Antibody Fv variants against a bacterial MaoC-like domain-containing protein

The site on this bacterial MaoC-like domain-containing protein posed a problem of mixed chemistry. Its strands carried acidic, basic and small nonpolar side chains close together, so a binder had to accommodate charges of both signs without burying polar groups unpaired. All structures and binding outcomes here were computed by a predictive model, not measured.

Target sequence: MELNIGQCASISKTITGEDIERFAEVVEDRNPVHLDDQYAKQTIFKKRIAHGMLGAGLISAVIGTKLPGPGTIYLSQTLKFTAPVYIGDHITAEVTVKNIRKDKGIISLDTVVVNQDKKHVIQGEAVVMHR

Starting Fv: VH: QVQLVQSGAEVKKPGASVKVSCKASGYTFTSSAIHWVRQAPGQGLEWMGYIKPRNGRTKYNEKFRGKATMTSDTSASTAYMELSSLRSDDTAVYYCARSGAYTGAFGYWGQGTTVTVSS VL: DIVMTQSPSTLSASVGDRVTITCKASQDVLKWLAWYQQKPGKAPKLLISDADSLESGVPSRFSGSGSGTEFTLTISSLQPDDFATYFCQQHFHSHETFGQGTKLEIK

The predicted pose of the binder on its target:
């Protein structure tokens, strides 16, 4: 597979309450800000919010299934959470090839997640290996 | 080959706005992001952000959020950067740039556009 | 944000001298470090990318080395055309950052 600097791919998803509940169960993150309407109402968010890591999971989906895709080994990922994700939000993860080290099969990727208002909710960089 | 040609110098008063253009040629315009880089007089280089012409997505250095607006016109192969509510400390040379053919570093640069803000 | 720190800020040298400029990153940037040359009134010119990859058309007297957080640019035998300002830049993180520059002046 030949990769080019600037190549990109994306996956979009509408986040549901069921997604949040399932994620909380799988990863055991039961922070009430995600699960309890009355608790979340008392916070600066005023509503339940998705786990930041749930949104980051879409980055992994793009990397593992689309760009570079199957055969990719995840080496590192940085994440900055820049806005909350609410139930009903439509989020898009986009991955862009930033640098390629062909001799080692090492690729650095610009990774972002944006919402329906084109606001960044996650920013970060991934380093992967793909031969 | 790859060329980025910017609009000419601008002299503006405080409070005005300015729109700098960057016309690309020699490659498929939608294949690469256009970055904007600022250089104040006697100072270093400062990244302002980018636009991806393929889908219009932008990323801003937070320092310039609300000051700079980046757009593009795919039919004209041109990227734009607009500065609003100009102040004297917006006086600088503004460059557009893109990655090199085989590197994420900036291999191609416009010639720069000098924006002077004086009362 | 990754802070890039160059040293020295100003360097005086004569034609024929060997010159070394250092760039330090506040975080690991792997090999993703570029060097640019800028002359007065001109856009920066990419000399070296990926720490040590010489760009096409750049004279072989320029070389780069380093990885991680510490990098150097070397000019093996200074020519009159080399008096300029030099910038390093990390191109790993999407928030691009440059060193503050090193002005190379004729002695």
């Amino acid at each position: 597979m030949e990769l080019n600097i600037g190549q990109c791919a994306s996956i979009s998803k509408t986040i549901t309450g069921e997604d949040i509940e399932r994620f909380a169960e799988v990863v055991e993150d039961r922070n009430p800000v995600h699960l309890d309407d009355q608790y979340a109402k008392q916070t600066i968010f005023k509503k339940r919010i998705a786990h930041g890591m749930l949104g980051a999971g879409l980055i992994s989906a793009v990397i593992g299934t689309k760009l570079p895709g199957p055969g990719t080994i995840y080496l590192s990922q940085t994440l900055k959470f820049t806005a909350p994700v609410y139930i009903g939000d439509h989020i898009t993860a986009e991955v862009t090839v930033k640098n390629i080290r062909k001799d080692k099969g090492i690729i650095s990727l610009d990774t972002v997640v944006v919402n329906q208002d084109k606001k960044h909710v996650i920013q970060g960089e991934a380093v992967v290996m793909h031969r | 080959q790859v060329q980025l040609v910017q609009s000419g110098a601008e002299v503006k008063k405080p409070g005005a706005s300015v729109k700098v253009s960057c016309k690309a040629s020699g490659y498929t315009f939608t294949s690469s992001a256009i970055h904007w880089v600022r250089q104040a007089p006697g100072q270093g280089l400062e990244w302002m952000g980018y636009i991806k012409p393929r889908n219009g997505r932008t990323k801003y250095n937070e320092k310039f959020r609300g000051k700079a607006t980046m757009t593009s016109d795919t039919s004209a192969s041109t990227a734009y950067m607009e500065l609003s509510s100009l102040r004297s400390d917006d006086t600088a040379v503004y460059y557009c740039a893109r990655s090199g053919a085989y590197t994420g570093a900036f291999g191609y640069w416009g010639q720069g556009t000098t924006v002077t803000v004086s009362s | 944000d990754i802070v890039m720190t160059q040293s020295p800020s100003t360097l005086s040298a004569s034609v024929g001298d060997r010159v070394t400029i250092t760039c330090k990153a506040s975080q690991d940037v792997l090999k993703w470090l570029a060097w640019y040359q800028q002359k007065p009134g001109k856009a920066p010119k990419l000399l070296i990318s990926d720490a040590d990859s010489l760009e096409s058309g750049v004279p072989s007297r320029f070389s780069g080395s380093g990885s991680g957080t510490e990098f150097t640019l070397t000019i093996s035998s200074l020519q009159p055309d080399d008096f300029a300002t030099y910038f390093c830049q990390q191109h790993f993180h999407s928030h691009e950052t440059f060193g503050q520059g090193t002005k190379l002046e004729i002695k």

Numbering is sequential along each chain. Binder residues carry H: (heavy) or L: (light), and target residues have no prefix.

In the starting model, CDR-H2 surrounded E94 with H:K52, H:N55 and H:R57, while H:Y50 hydrogen-bonded to D110 and H:K59 to Q123. The light chain met K98, N99, R101, S108, E125 and V127. Each variant was built on and compared with the incumbent, the best design up to that point.

1. With F to Y at position L:92 and S to R at position L:94, the complex was predicted to be far less stable. In CDR-L3, L:F92 had rested on S108 and V127, and L:S94 had made backbone and side-chain hydrogen bonds to E125. The variant could not be placed reliably. The added hydroxyl or the much longer arginine may have crowded this loop.

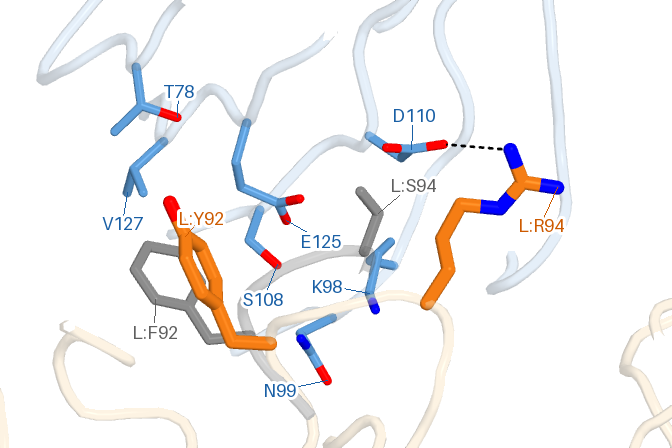
F to Y at position L:92 and S to R at position L:94, with old side chains gray, new ones orange, and target residues including S108, E125 and V127 blue. In every panel, a dashed line is a polar contact in that particular model; some don't hold up in repeat predictions, and the text doesn't count them.

2. The takeaway for R to K at position H:57 and F to K at position L:92 was that predicted binding deteriorated sharply. H:R57 had formed a salt bridge with E94 and lain against V114. No trustworthy pose emerged. Lysine preserved the charge at H:57, so the new charge near nonpolar V127 seemed the likelier fault, though neither edit was isolated.

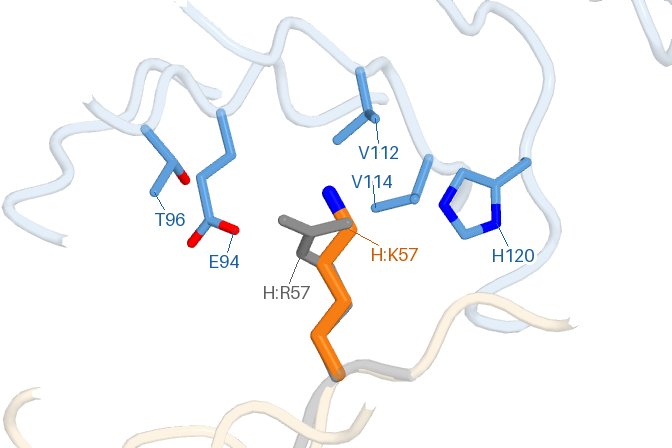
R to K at position H:57, laid onto the incumbent's pose near E94, V112 and V114.

3. With A to D at position H:101, the modelled association seemed to improve, and the variant became the incumbent. This CDR-H3 residue only grazed I5, whether as alanine or aspartate. Elsewhere, L:W32 gained packing against I100, but the contacts did not explain why a carboxylate helped.

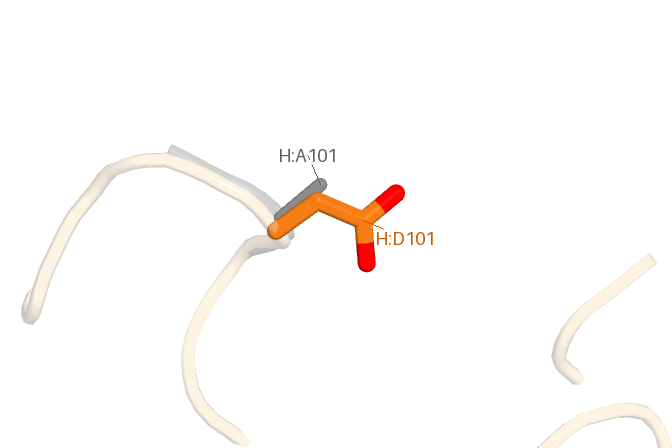
A to D at position H:101, with no target residue close enough to be drawn.

4. Calculations indicated that D to S at position H:101 with E to R at position L:96 strongly disfavored complex formation. H:D101 had scarcely reached I5, whereas L:E96 in CDR-L3 had formed a salt bridge with K98. The new pose was uncertain, plausibly because the charge reversal turned that attraction into repulsion.

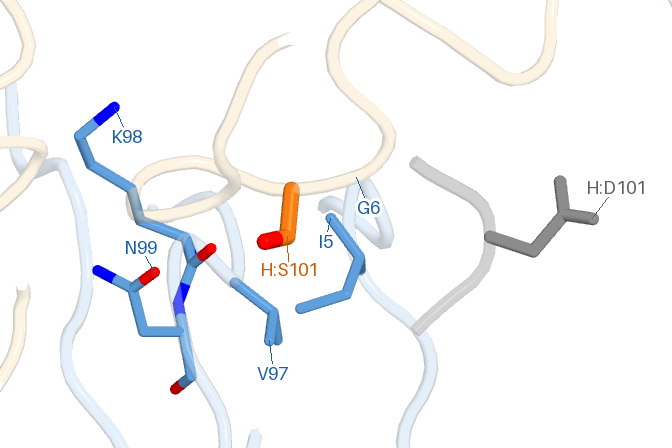
D to S at position H:101, laid onto the incumbent's pose with I5, G6 and K98.

5. Scored H to I at position L:91. Verdict: a large predicted loss. This CDR-L3 histidine had held N99 through backbone and side-chain hydrogen bonds, and without it the binder found no dependable placement. Isoleucine offered no polar side-chain group to the asparagine, and its branching may also have disturbed the backbone contact.

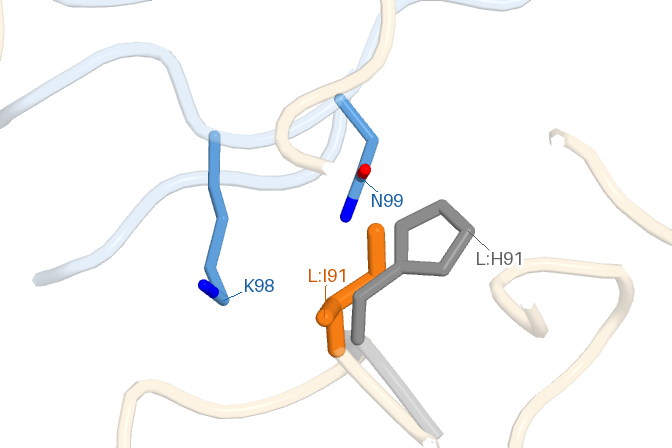
H to I at position L:91, laid onto the incumbent's pose beside K98 and N99.

6. Once the binder acquired G to Y at position H:104 and W to L at position L:32, the complex was expected to be much less stable. H:G104 in CDR-H3 had made a backbone hydrogen bond to N99, and L:W32 in CDR-L1 had covered N99, I100 and R101. The pose was unresolved. Crowding at the former glycine or loss of the broad indole could each have been responsible.

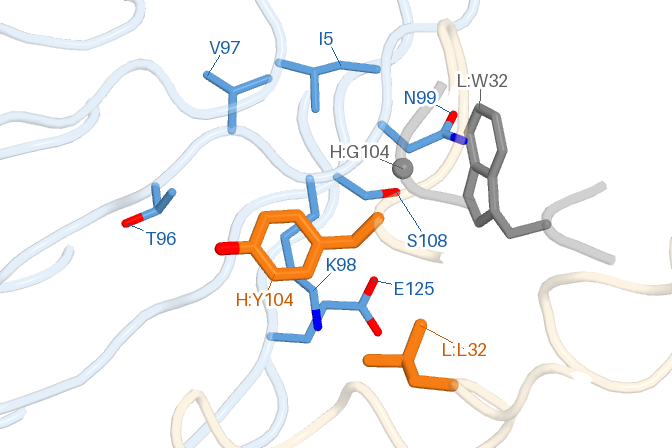
G to Y at position H:104 and W to L at position L:32, with I5, K98 and N99.

7. For R to F at position H:57 and H to N at position L:91, the takeaway was a steep fall in predicted binding. The old residues had supplied a salt bridge to E94 and hydrogen bonds to N99, respectively, and no new contacts could be assigned with confidence. Phenylalanine lacked the charge, while the shorter asparagine may have fallen short of N99.

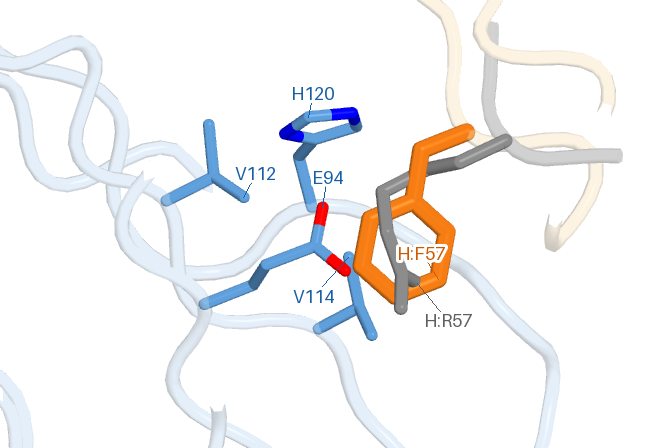
R to F at position H:57, with E94, V112, V114 and H120.

8. With W to F at position L:32, the predicted association seemed to hold, and the incumbent stayed. The smaller ring still lay against N99 and R101 but no longer reached I100. This suggested that an aromatic face over N99 and R101 sufficed, and that the I100 contact was dispensable.

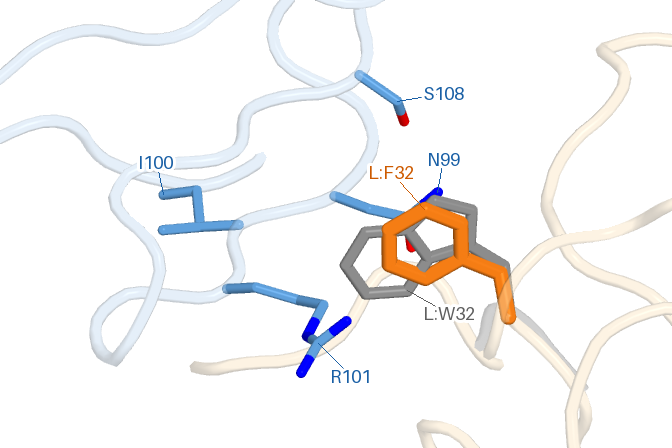
W to F at position L:32, with N99, I100 and R101.

9. Calculations indicated that R to F at position H:57 alone was roughly neutral toward complex formation, and it was not kept. The ring exchanged the E94 salt bridge for packing against E94 and K118, retaining V114. H:N55 and H:T58 gained backbone hydrogen bonds to K118 and H120, respectively, while packing of H:K52 on T96 and L:W32 on I100 lapsed. These changes apparently balanced, which implicated the L:91 edit in variant 7.

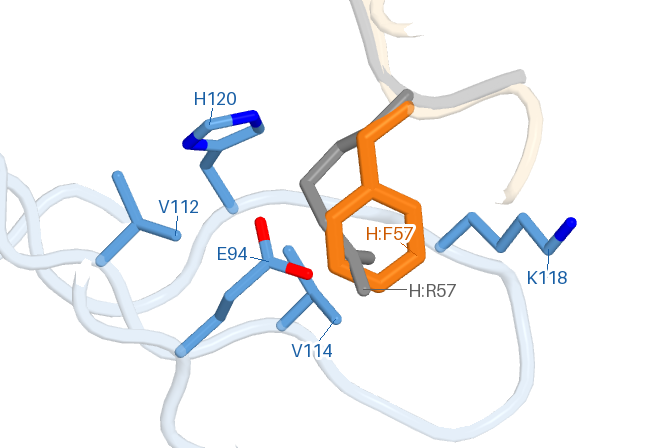
R to F at position H:57, with E94, V114, K118 and H120.

10. Scored S to L at position H:32 with K to Q at position L:31. Verdict: a predicted gain, and both edits entered the incumbent. The CDR-H1 serine had made no consistent contact, whereas leucine packed against I5, a natural hydrophobic pairing. In CDR-L1, position L:31 only brushed R101 before and after, although removing a positive charge near that arginine may also have helped.

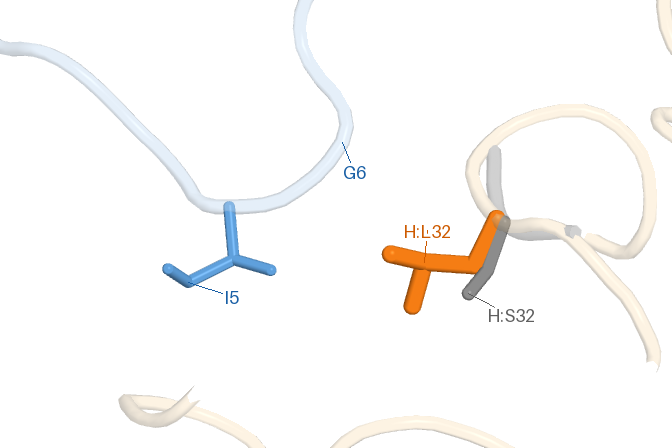
S to L at position H:32, with I5 and G6.

11. Given Y to H at position H:50 and S to E at position H:99, the complex was predicted to be far less stable. H:Y50 had hydrogen-bonded to D110, and H:S99 in CDR-H3 had only skimmed I5. No reliable pose resulted. Histidine may have been too short to reach D110, or glutamate too costly to bury near I5.

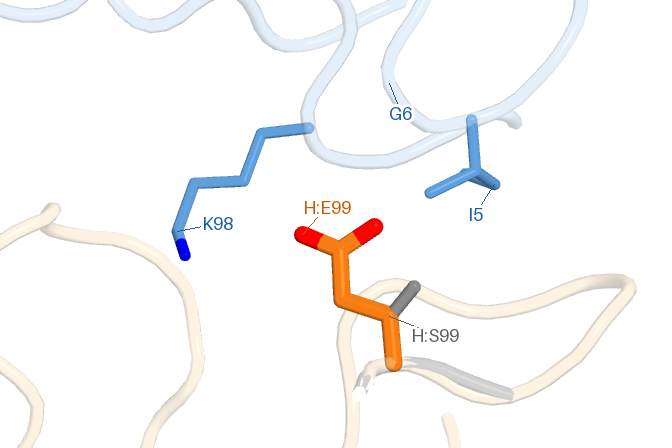
S to E at position H:99, laid onto the incumbent's pose with I5, G6 and K98.

12. The takeaway for F to P at position L:92 and E to Y at position L:96 was that computed binding deteriorated badly. The edits removed both the ring that had covered S108 and V127 and the charge that had paired with K98, and the binder's placement became uncertain. Proline may additionally have distorted CDR-L3.

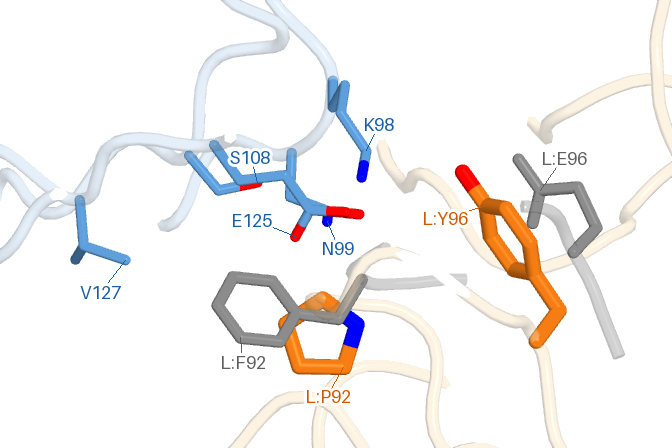
F to P at position L:92 and E to Y at position L:96, with K98, S108 and V127.

13. With L to N at position H:32 and R to K at position H:57, the modelled association seemed to deteriorate. H:N32 made only marginal contact with I5. H:K57 kept the E94 salt bridge but lost arginine's packing against E94 and V114. Reduced packing at either position, or both, was the likely cost.

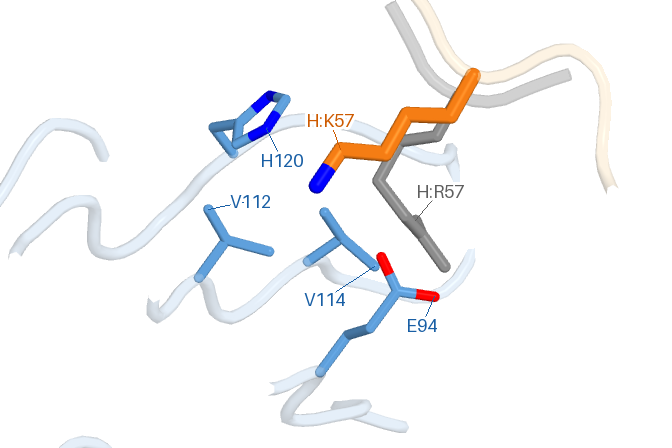
R to K at position H:57, with E94, V112, V114 and H120.

14. Calculations indicated that Y to K at position H:50 with D to L at position L:50 strongly disfavored complex formation. The tyrosine had hydrogen-bonded to D110, while L:D50 in CDR-L2 had lain at the fringe of I100. Lysine could in principle have paired with D110, but no credible pose appeared. As in variant 11, a second edit obscured the cost of losing H:Y50.

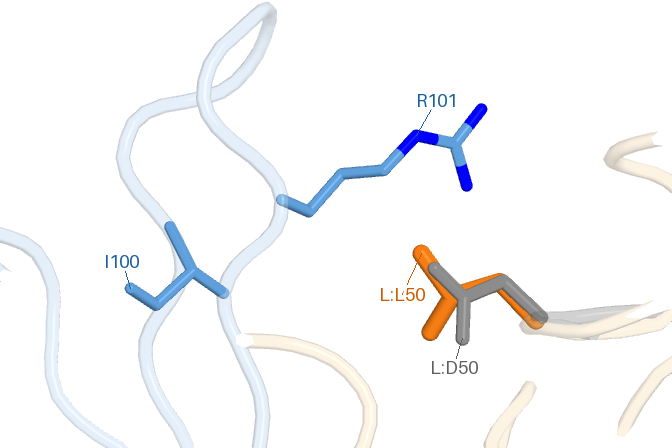
D to L at position L:50, laid onto the incumbent's pose near I100 and R101.

15. Scored W to T at position L:32. Verdict: a large predicted loss. Threonine still touched N99 but gave up I100 and R101, and L:H91 lost its backbone hydrogen bond to N99. L:Q31 gained a hydrogen bond to K104, and L:D50 bonded to N99 and packed against R101, without making up the difference. Set beside variant 8, this pointed to a need for a broad ring here.

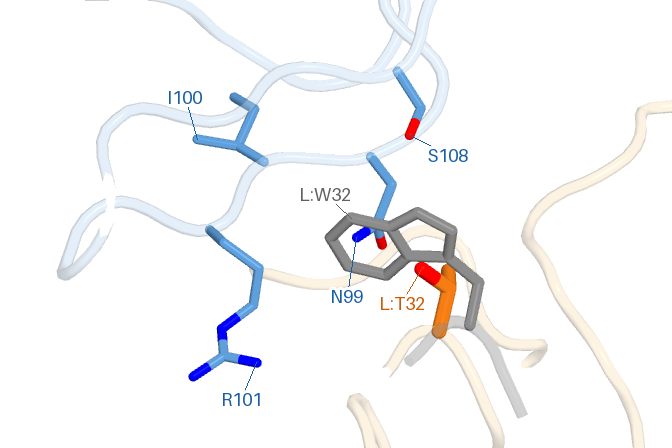
W to T at position L:32, with N99, I100 and R101.

16. After H to N at position L:91 and F to Y at position L:92, the complex was expected to be much less stable. L:N91 kept only the backbone hydrogen bond to N99, and L:Y92 retained V127 but not S108. L:H93 gained a backbone hydrogen bond to K98, but H:K59 lost Q123, H:G104 lost N99 and L:L30 lost V127. Together, these modest substitutions appeared to loosen the network around N99.

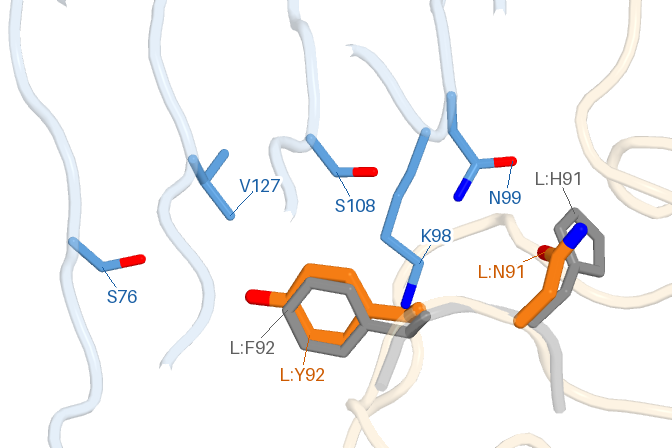
H to N at position L:91 and F to Y at position L:92, with N99, S108 and V127.

17. For R to Y at position H:57 and H to R at position L:93, the takeaway was that predicted binding improved, and both edits were kept. H:Y57 gave up the E94 salt bridge but covered V112 as well as E94 and V114. In CDR-L3, L:R93 kept histidine's packing against E125 and added a salt bridge to it. H:K52 gained a salt bridge to D110 and H:N55 a backbone hydrogen bond to K118, while H:K59 lost Q123. Wider packing, the new charge pairs or both may have contributed.

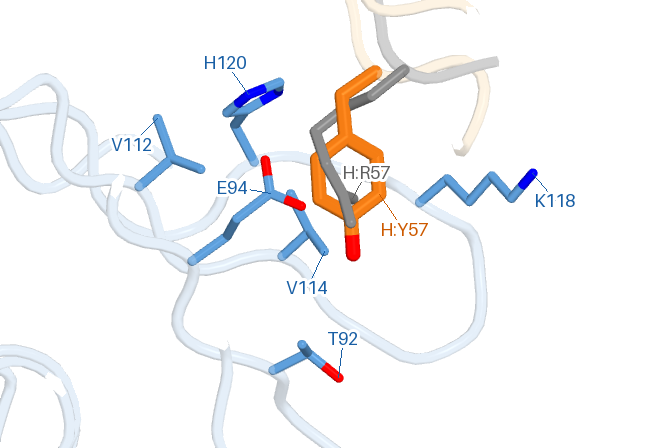
R to Y at position H:57, with E94, V112, V114 and K118.

Variant 17 was the best design overall, with a confidently modelled interface and far better predicted binding than the start. It carried S to L at position H:32, R to Y at position H:57, A to D at position H:101, K to Q at position L:31 and H to R at position L:93.

Final Fv: VH: QVQLVQSGAEVKKPGASVKVSCKASGYTFTSLAIHWVRQAPGQGLEWMGYIKPRNGYTKYNEKFRGKATMTSDTSASTAYMELSSLRSDDTAVYYCARSGDYTGAFGYWGQGTTVTVSS VL: DIVMTQSPSTLSASVGDRVTITCKASQDVLQWLAWYQQKPGKAPKLLISDADSLESGVPSRFSGSGSGTEFTLTISSLQPDDFATYFCQQHFRSHETFGQGTKLEIK

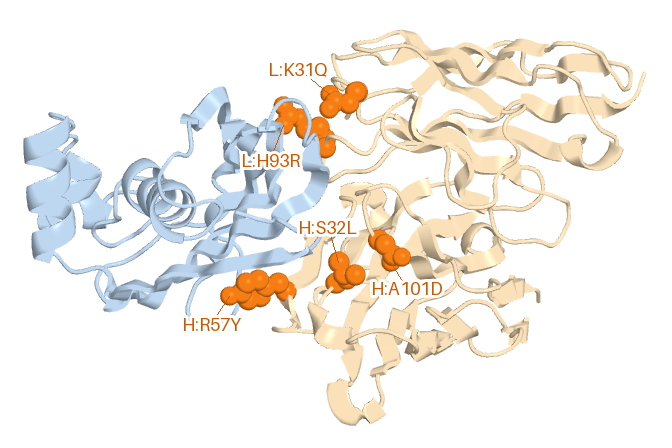
The whole final complex, with the target pale blue, the binder pale orange and side chains that differ from the start as orange spheres.

On the light chain, the predictions favored histidine at L:91 to hydrogen-bond with N99, tryptophan or phenylalanine at L:32 to pack beside it, and phenylalanine at L:92 over S108 and V127. They also favored an acid at L:96 opposite K98, with arginine at L:93 and serine at L:94 engaging E125. The evidence was firmest for L:91 and L:32, since the other positions changed only in paired edits.

On the heavy chain, they favored a hydrophobic residue at H:32 against I5 and tyrosine at H:50 toward D110, again judging from paired edits. Position H:57 appeared to need a side chain broad enough to cover E94 and V114, with charge optional. Aspartate was preferred to alanine at H:101 for no evident reason, and H:K52 and H:N55 bonded to E94 but were never varied. The changes to avoid, on these predictions, were removing the ring at L:32, replacing L:H91, and combinations that displaced L:F92, L:E96 or H:Y50.